# Fitting a minibinder to a Variovorax endopeptidase

How does a small protein hold on to a helical surface where greasy side chains sit among charged and polar ones? That is the problem posed by this site on an endopeptidase from Variovorax. Covering nonpolar groups generally pays, but any polar group cut off from water along the way needs a new partner.

All structures and outcomes here are computed predictions, with no binding measured in the lab.

Target: MPSVGPDQQAARDEAKKRQAQAARDEIDELLWLMSDPRGRRFMWRRLTDAGVYQSSFVPGDFSLTAFNEGRRNTGLRLISLLTEHCPARFSEMQKEARTYERRNNGSGGTAGGQ

Starting binder: SDETVDEMLEAVKGMSPKELEELLEHPEEVFLRLMEEFPDASPEEKAEFATKLMDAFNAVIIEALQ

Computed backbone of the complex, before any changes:
């Protein structure tokens, strides 16, 4: 069947435009966040909470394992965007995070200013 | 299947503001309770739903920071 319904094609075209704009907006938001040390710290916390650096597996609990896998996938997608669009800021975030992690893990508590 | 994940998403859209607040504050607990409503969902379907849910949360949080 050839394309049927110009209204259906117009809806697909509009959906594509909205999707492309949303993707651009997300990148702009990430660039904004990564431009400031507080934004980089916020992003580090989002990545850490997503569990990208930890195992997702929970013995005996498939639903919680699935939740952990899904949350980790969100963090991996953020890393992909950051490494593509602001790799220098991503590296800067990682350097800053070594300071946070050293103080937090070594003391067992949270340092001020987080 | 896509249909199962879509049903899970519709269940979230039907939540009251108070239920959504609980989901944001305690996502693991609410997720596990919601999965009791979908006992036949595969681990892959549950993970896909979790990804979409967390993506939506991140978008809302980032929007609120601006």
């Amino acid at each position: 069947m050839p394309s049927v319904g110009p209204d259906q094609q117009a809806a697909r075209d509009e959906a594509k435009k909205r999707q492309a704009q949303a993707a651009r907006d997300e990148i702009d938001e990430l660039l904004w966040l990564m431009s400031d040390p507080r934004g980089r710290r916020f992003m580090w916390r989002r990545l850490t909470d997503a569990g990208v650096y930890q195992s997702s597996f929970v013995p005996g609990d498939f639903s919680l394992t699935a939740f952990n896998e899904g949350r980790r996938n969100t963090g991996l997608r953020l890393i992909s965007l950051l490494t593509e669009h602001c790799p220098a800021r991503f590296s800067e975030m990682q350097k800053e995070a070594r300071t946070y992690e050293r103080r937090n893990n070594g003391s067992g508590g949270t340092a001020g200013g987080q | 299947s896509d249909e199962t994940v879509d049903e899970m998403l519709e269940a979230v859209k039907g939540m009251s503001p108070k239920e959504l607040e609980e989901l944001l504050e305690h996502p693991e607990e609410v997720f596990l309770r919601l999965m009791e409503e979908f006992p036949d969902a595969s681990p892959e379907e549950k993970a896909e739903f979790a990804t979409k849910l967390m993506d939506a949360f991140n978008a809302v949080i980032i929007e609120a920071l601006q």

The 66-residue binder meets the target mainly through its third and fourth helices. Each mutant is made from the best design so far and compared with it.

## L32Q

Q: What does L32Q do in the binder's third helix?

A: It ranks far worse. Leu32 rests against target Ser63 and Leu64. Glutamine trades those contacts for a hydrogen bond to target Asp61, and binder Ala47 loses touch with target Ala66. The bond apparently cannot repay the lost packing.

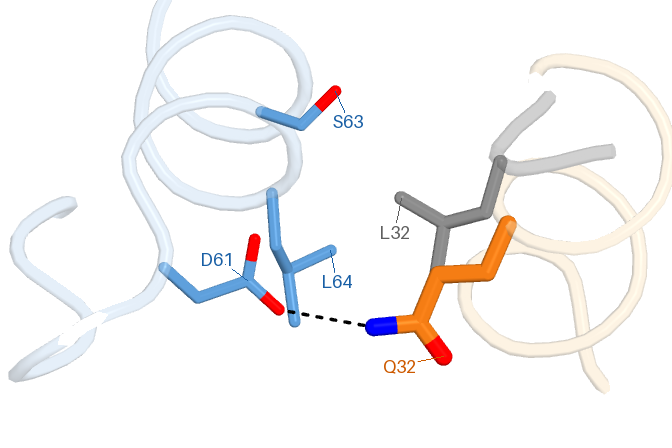
L32Q near target Asp61, Ser63 and Leu64, with the old side chain gray, the new one orange and target residues blue. Here and below, any dashes link polar atoms that lie close in one sampled model; the text goes by what most predictions agree on, which may be fewer bonds.

## E28S+A47E+D55E+I62E

Q: How does E28S+A47E+D55E+I62E fare?

A: It comes out far behind, with no reliable placement on the target. Originally, binder Glu28 and Asp55 form salt bridges with target Arg71 and Arg77, while binder Ala47 and Ile62 touch target Ala66 and Glu29. Glutamate at 62 might repel Glu29, but no mutation can be singled out.

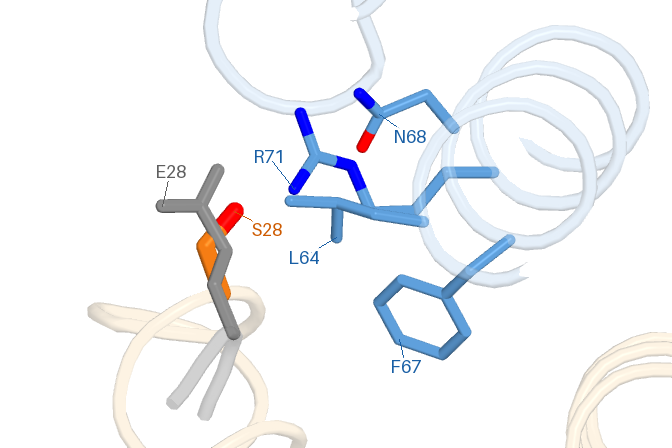
E28S with target Leu64, Phe67 and Arg71.

## M54S

Q: What happens with M54S in the fourth helix?

A: The calculation strongly disfavors it. Met54 lies against target Phe67, Arg71 and Thr74, and with serine the binder's position becomes uncertain. The starting design seems to depend on methionine's long, flexible reach.

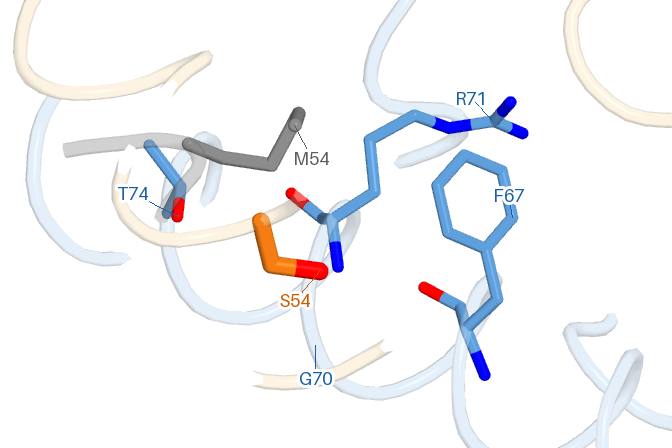
M54S with target Phe67, Arg71 and Thr74.

## E28R+F31M+I61A+Q66R

Q: Where does E28R+F31M+I61A+Q66R land?

A: Far behind, without a dependable model of the complex. Arginine at 28 could repel target Arg71, the former salt bridge partner. However, binder Phe31, Ile61 and Gln66, which touch target Phe67, Phe42 and Trp32 respectively, change too, so the cause stays open.

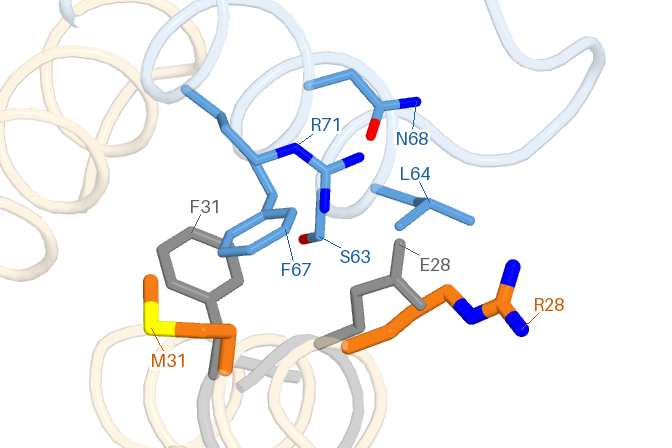
E28R+F31M with target Leu64, Phe67 and Arg71.

## L32V

Q: What about L32V, a smaller branched side chain?

A: It ranks about the same, and leucine stays. Valine keeps the contacts with target Ser63 and Leu64, and binder Met35 now reaches Ser63 too. This spot appears to tolerate a shorter hydrocarbon.

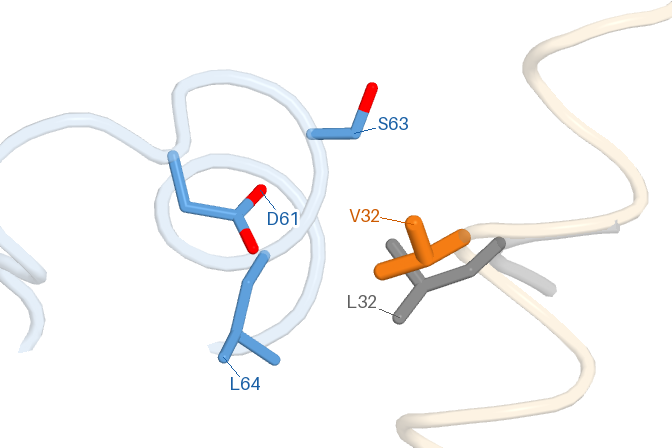
L32V with target Asp61, Ser63 and Leu64.

## L32D

Q: How does L32D, which adds a negative charge, compare?

A: It ranks far worse. Aspartate gives up leucine's contacts with target Ser63 and Leu64 and sits near target Asp61, where like charges probably repel. Binder Glu28 also loses contact with target Phe67.

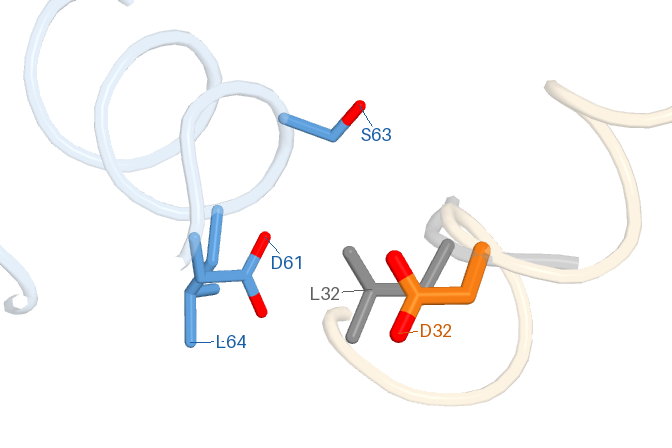
L32D with target Asp61, Ser63 and Leu64.

## E28Q+F31M+E63I+L65F

Q: What comes of E28Q+F31M+E63I+L65F?

A: The mutant is strongly disfavored, and its docking is unresolved. Glutamine removes the charge that pairs with target Arg71, and methionine replaces the ring against target Phe67. Binder Leu65 originally touches target Trp32 and Phe42, while binder Glu63 has no steady partner. These effects cannot be separated.

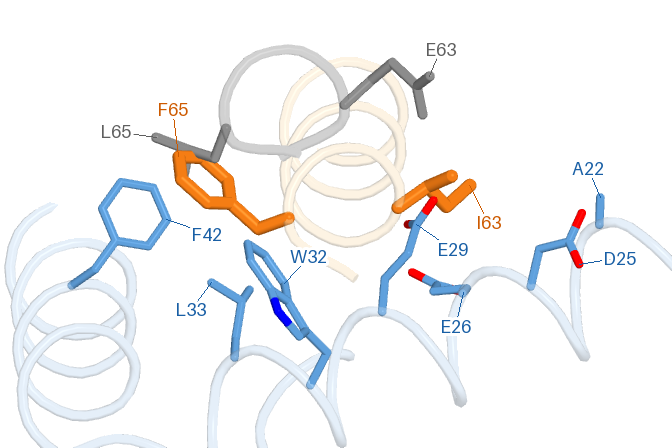
E63I+L65F with target Glu29, Trp32 and Phe42.

## F31Y

Q: What does F31Y, one added hydroxyl in the third helix, change?

A: The mutant comes out far behind in the prediction. Tyrosine meets target Phe67 just as phenylalanine does, so the contacts do not explain the drop.

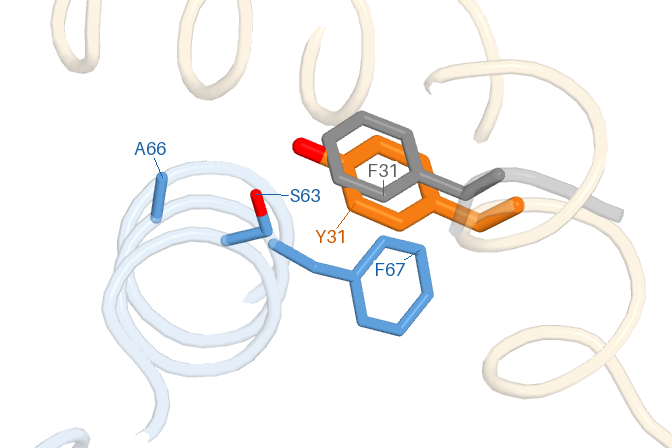
F31Y with target Ser63, Ala66 and Phe67.

## L32Y

Q: How does L32Y, with its aromatic ring, rank?

A: Far worse. Like glutamine, tyrosine hydrogen bonds to target Asp61 instead of nestling against Ser63 and Leu64. Binder Phe31 gains contact with target Ser63, while binder Glu28 loses target Phe67. Taken together, the mutants at 32 suggest a preference for aliphatic side chains without a polar tip.

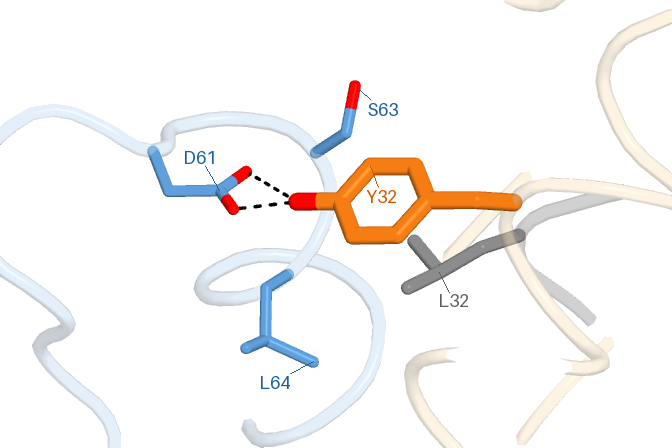
L32Y with target Asp61, Ser63 and Leu64.

## F31W+A47S+M54K+D55Y

Q: What is the effect of F31W+A47S+M54K+D55Y?

A: It falls far behind, with no trustworthy bound arrangement. Lysine puts a positive charge where Met54 touches target Arg71, and tyrosine removes the acid paired with target Arg77. Either could hurt, as could the changes facing target Phe67 and Ala66.

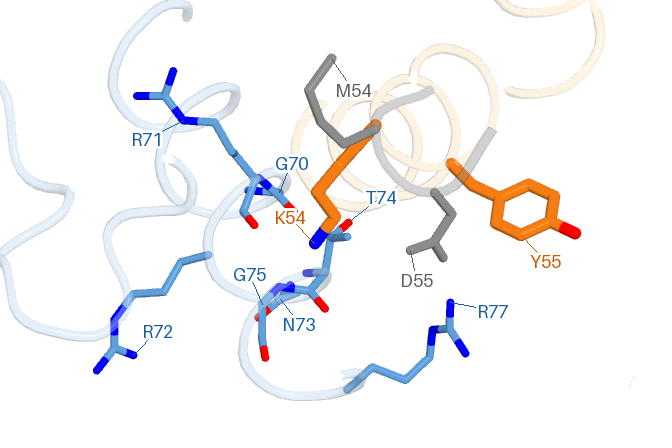
M54K+D55Y with target Arg71, Thr74 and Arg77.

## E28F

Q: What does E28F do in the third helix?

A: It is heavily disfavored by the calculation, which cannot place the binder with confidence. Glu28 lies along target Leu64 and Phe67 while pairing with Arg71. Phenylalanine cannot form that salt bridge, and its bulk may also fit poorly.

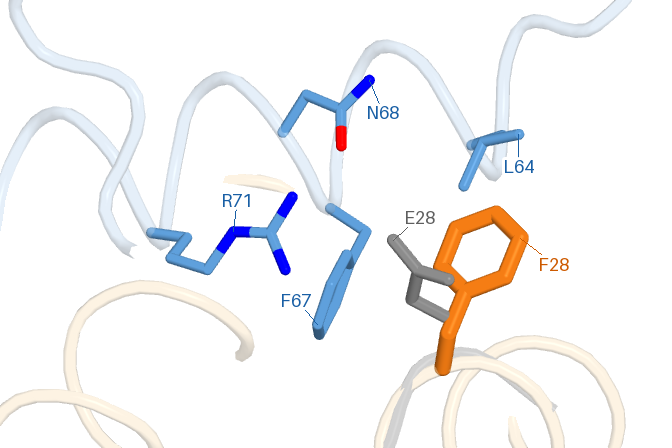
E28F with target Leu64, Phe67 and Arg71.

## A47I

Q: How does A47I fare in the fourth helix?

A: It comes out about level and is not kept. Isoleucine retains alanine's contact with target Ala66 and extends to Glu69. Binder Thr51 switches a hydrogen bond from target Gly70's backbone to Asn73, and binder Ala50 leaves Gly70. Gains and losses may cancel.

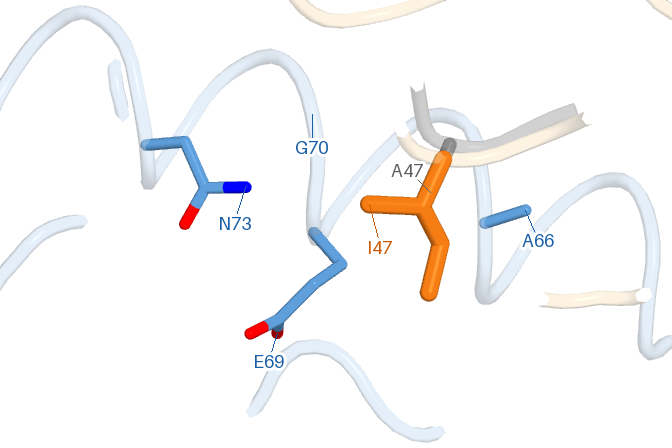
A47I with target Ala66, Glu69, Gly70 and Asn73.

## P27A+K46F+L65W+Q66N

Q: Where does P27A+K46F+L65W+Q66N rank?

A: Far worse, and the complex has no clear geometry. Phenylalanine cannot reproduce the hydrogen bond from binder Lys46 to target Ser63. The other mutations alter residues touching target Phe67, Trp32 and Phe42, so the blame may be shared.

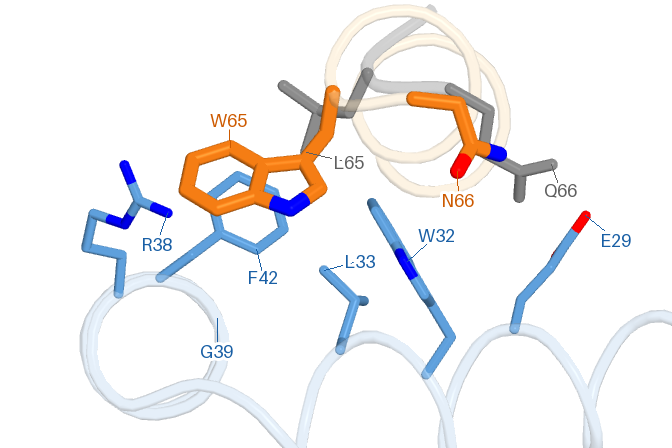
L65W+Q66N with target Trp32 and Phe42.

## L20Y+P43Q+A47V+N58I

Q: What comes of L20Y+P43Q+A47V+N58I?

A: It ranks better and becomes the best design so far, with all four mutations carried forward. In the fourth helix, Pro43 only grazes target Ala66, whereas Gln43 lies against target Phe62 and hydrogen bonds to its backbone. Val47 keeps target Ala66 and adds Glu69. Ile58 settles against target Arg46, which Asn58 only brushes. Position 20, in the second helix, has no steady target contact before or after.

Elsewhere, binder Met35 reaches target Ser63, and binder Asp55 gains a backbone hydrogen bond with target Thr74. Binder Ala50 and Thr51 leave target Gly70, with Thr51 now bonding to Asn73. Broader contact along the fourth helix plausibly helps, though no single mutation can be credited.

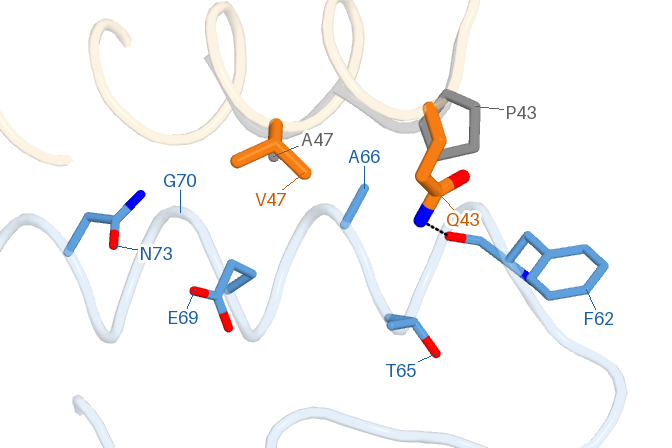
P43Q+A47V with target Phe62, Ala66 and Glu69.

## M54S

Q: What does M54S do in this background?

A: It comes out ahead and is kept in the best design so far. Serine exchanges methionine's packing against target Phe67, Arg71 and Thr74 for a hydrogen bond to Thr74. Binder Thr51 loses its backbone hydrogen bond with that threonine, and binder Asp55 no longer packs against it.

The same mutation ranks far worse in the starting design. Perhaps the four intervening mutations steady the interface enough that methionine's bulk becomes dispensable and a small hydroxyl can find its partner.

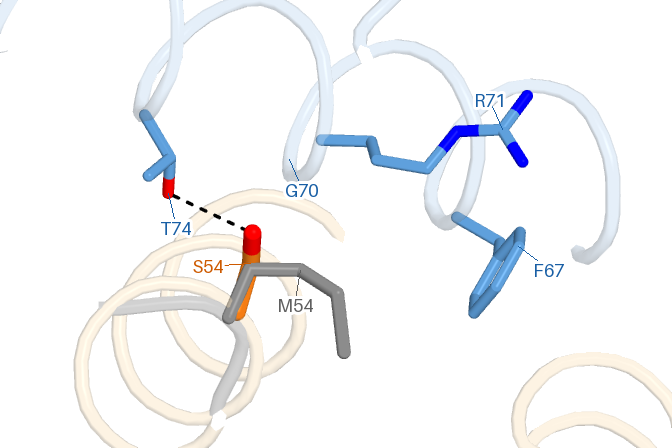
M54S with target Phe67, Arg71 and Thr74.

## P27F+F31W+S54D+I61W

Q: How does P27F+F31W+S54D+I61W compare?

A: The calculation strongly disfavors it and finds no convincing placement. Larger rings replace binder Pro27 and Phe31 beside target Phe67, and binder Ile61 beside target Phe42. Aspartate adds a charge where Ser54 bonds to target Thr74. Crowding and charge burial are both plausible, but neither is isolated.

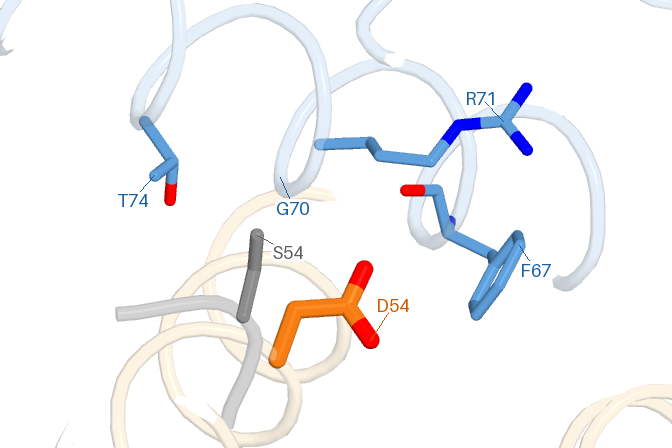
S54D with target Phe67, Arg71 and Thr74.

## L20Y+P43Q+A47V+M54S+N58I

The best design overall carries these five mutations. It ranks far better than the start, and its interface is predicted with confidence.

Final binder: SDETVDEMLEAVKGMSPKEYEELLEHPEEVFLRLMEEFPDASQEEKVEFATKLSDAFIAVIIEALQ

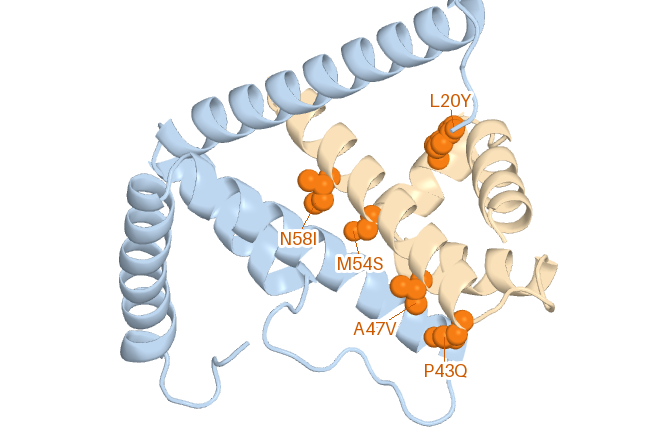
The final complex, with the target pale blue, the binder pale orange and side chains that differ from the start as orange spheres.

## What this target wants

In the binder's third helix, the predictions favor keeping Pro27, Glu28 and Phe31 around target Phe67, with leucine or valine at 32 against target Ser63 and Leu64. Glu28 stays in contact in the final model, though without its salt bridge. They disfavor polar or charged groups at 32, tyrosine at 31 and phenylalanine at 28.

Along the fourth helix, they favor mixed chemistry. Polar Gln43, Lys46, Thr51 and Ser54 hydrogen bond to target Phe62, Ser63, Asn73 and Thr74 respectively, and binder Asp55 pairs with target Arg77. Nonpolar Val47 covers target Ala66 and Glu69, while binder Ile58, Ile61 and Leu65 cover target Arg46, Phe42 and Trp32. Most of these are supported as a set rather than individually.

The predictions argue against replacing several established contacts at once. They also show that context matters: serine at 54 is favored only with L20Y+P43Q+A47V+N58I in place, so a rejected mutation can deserve another look once its surroundings change.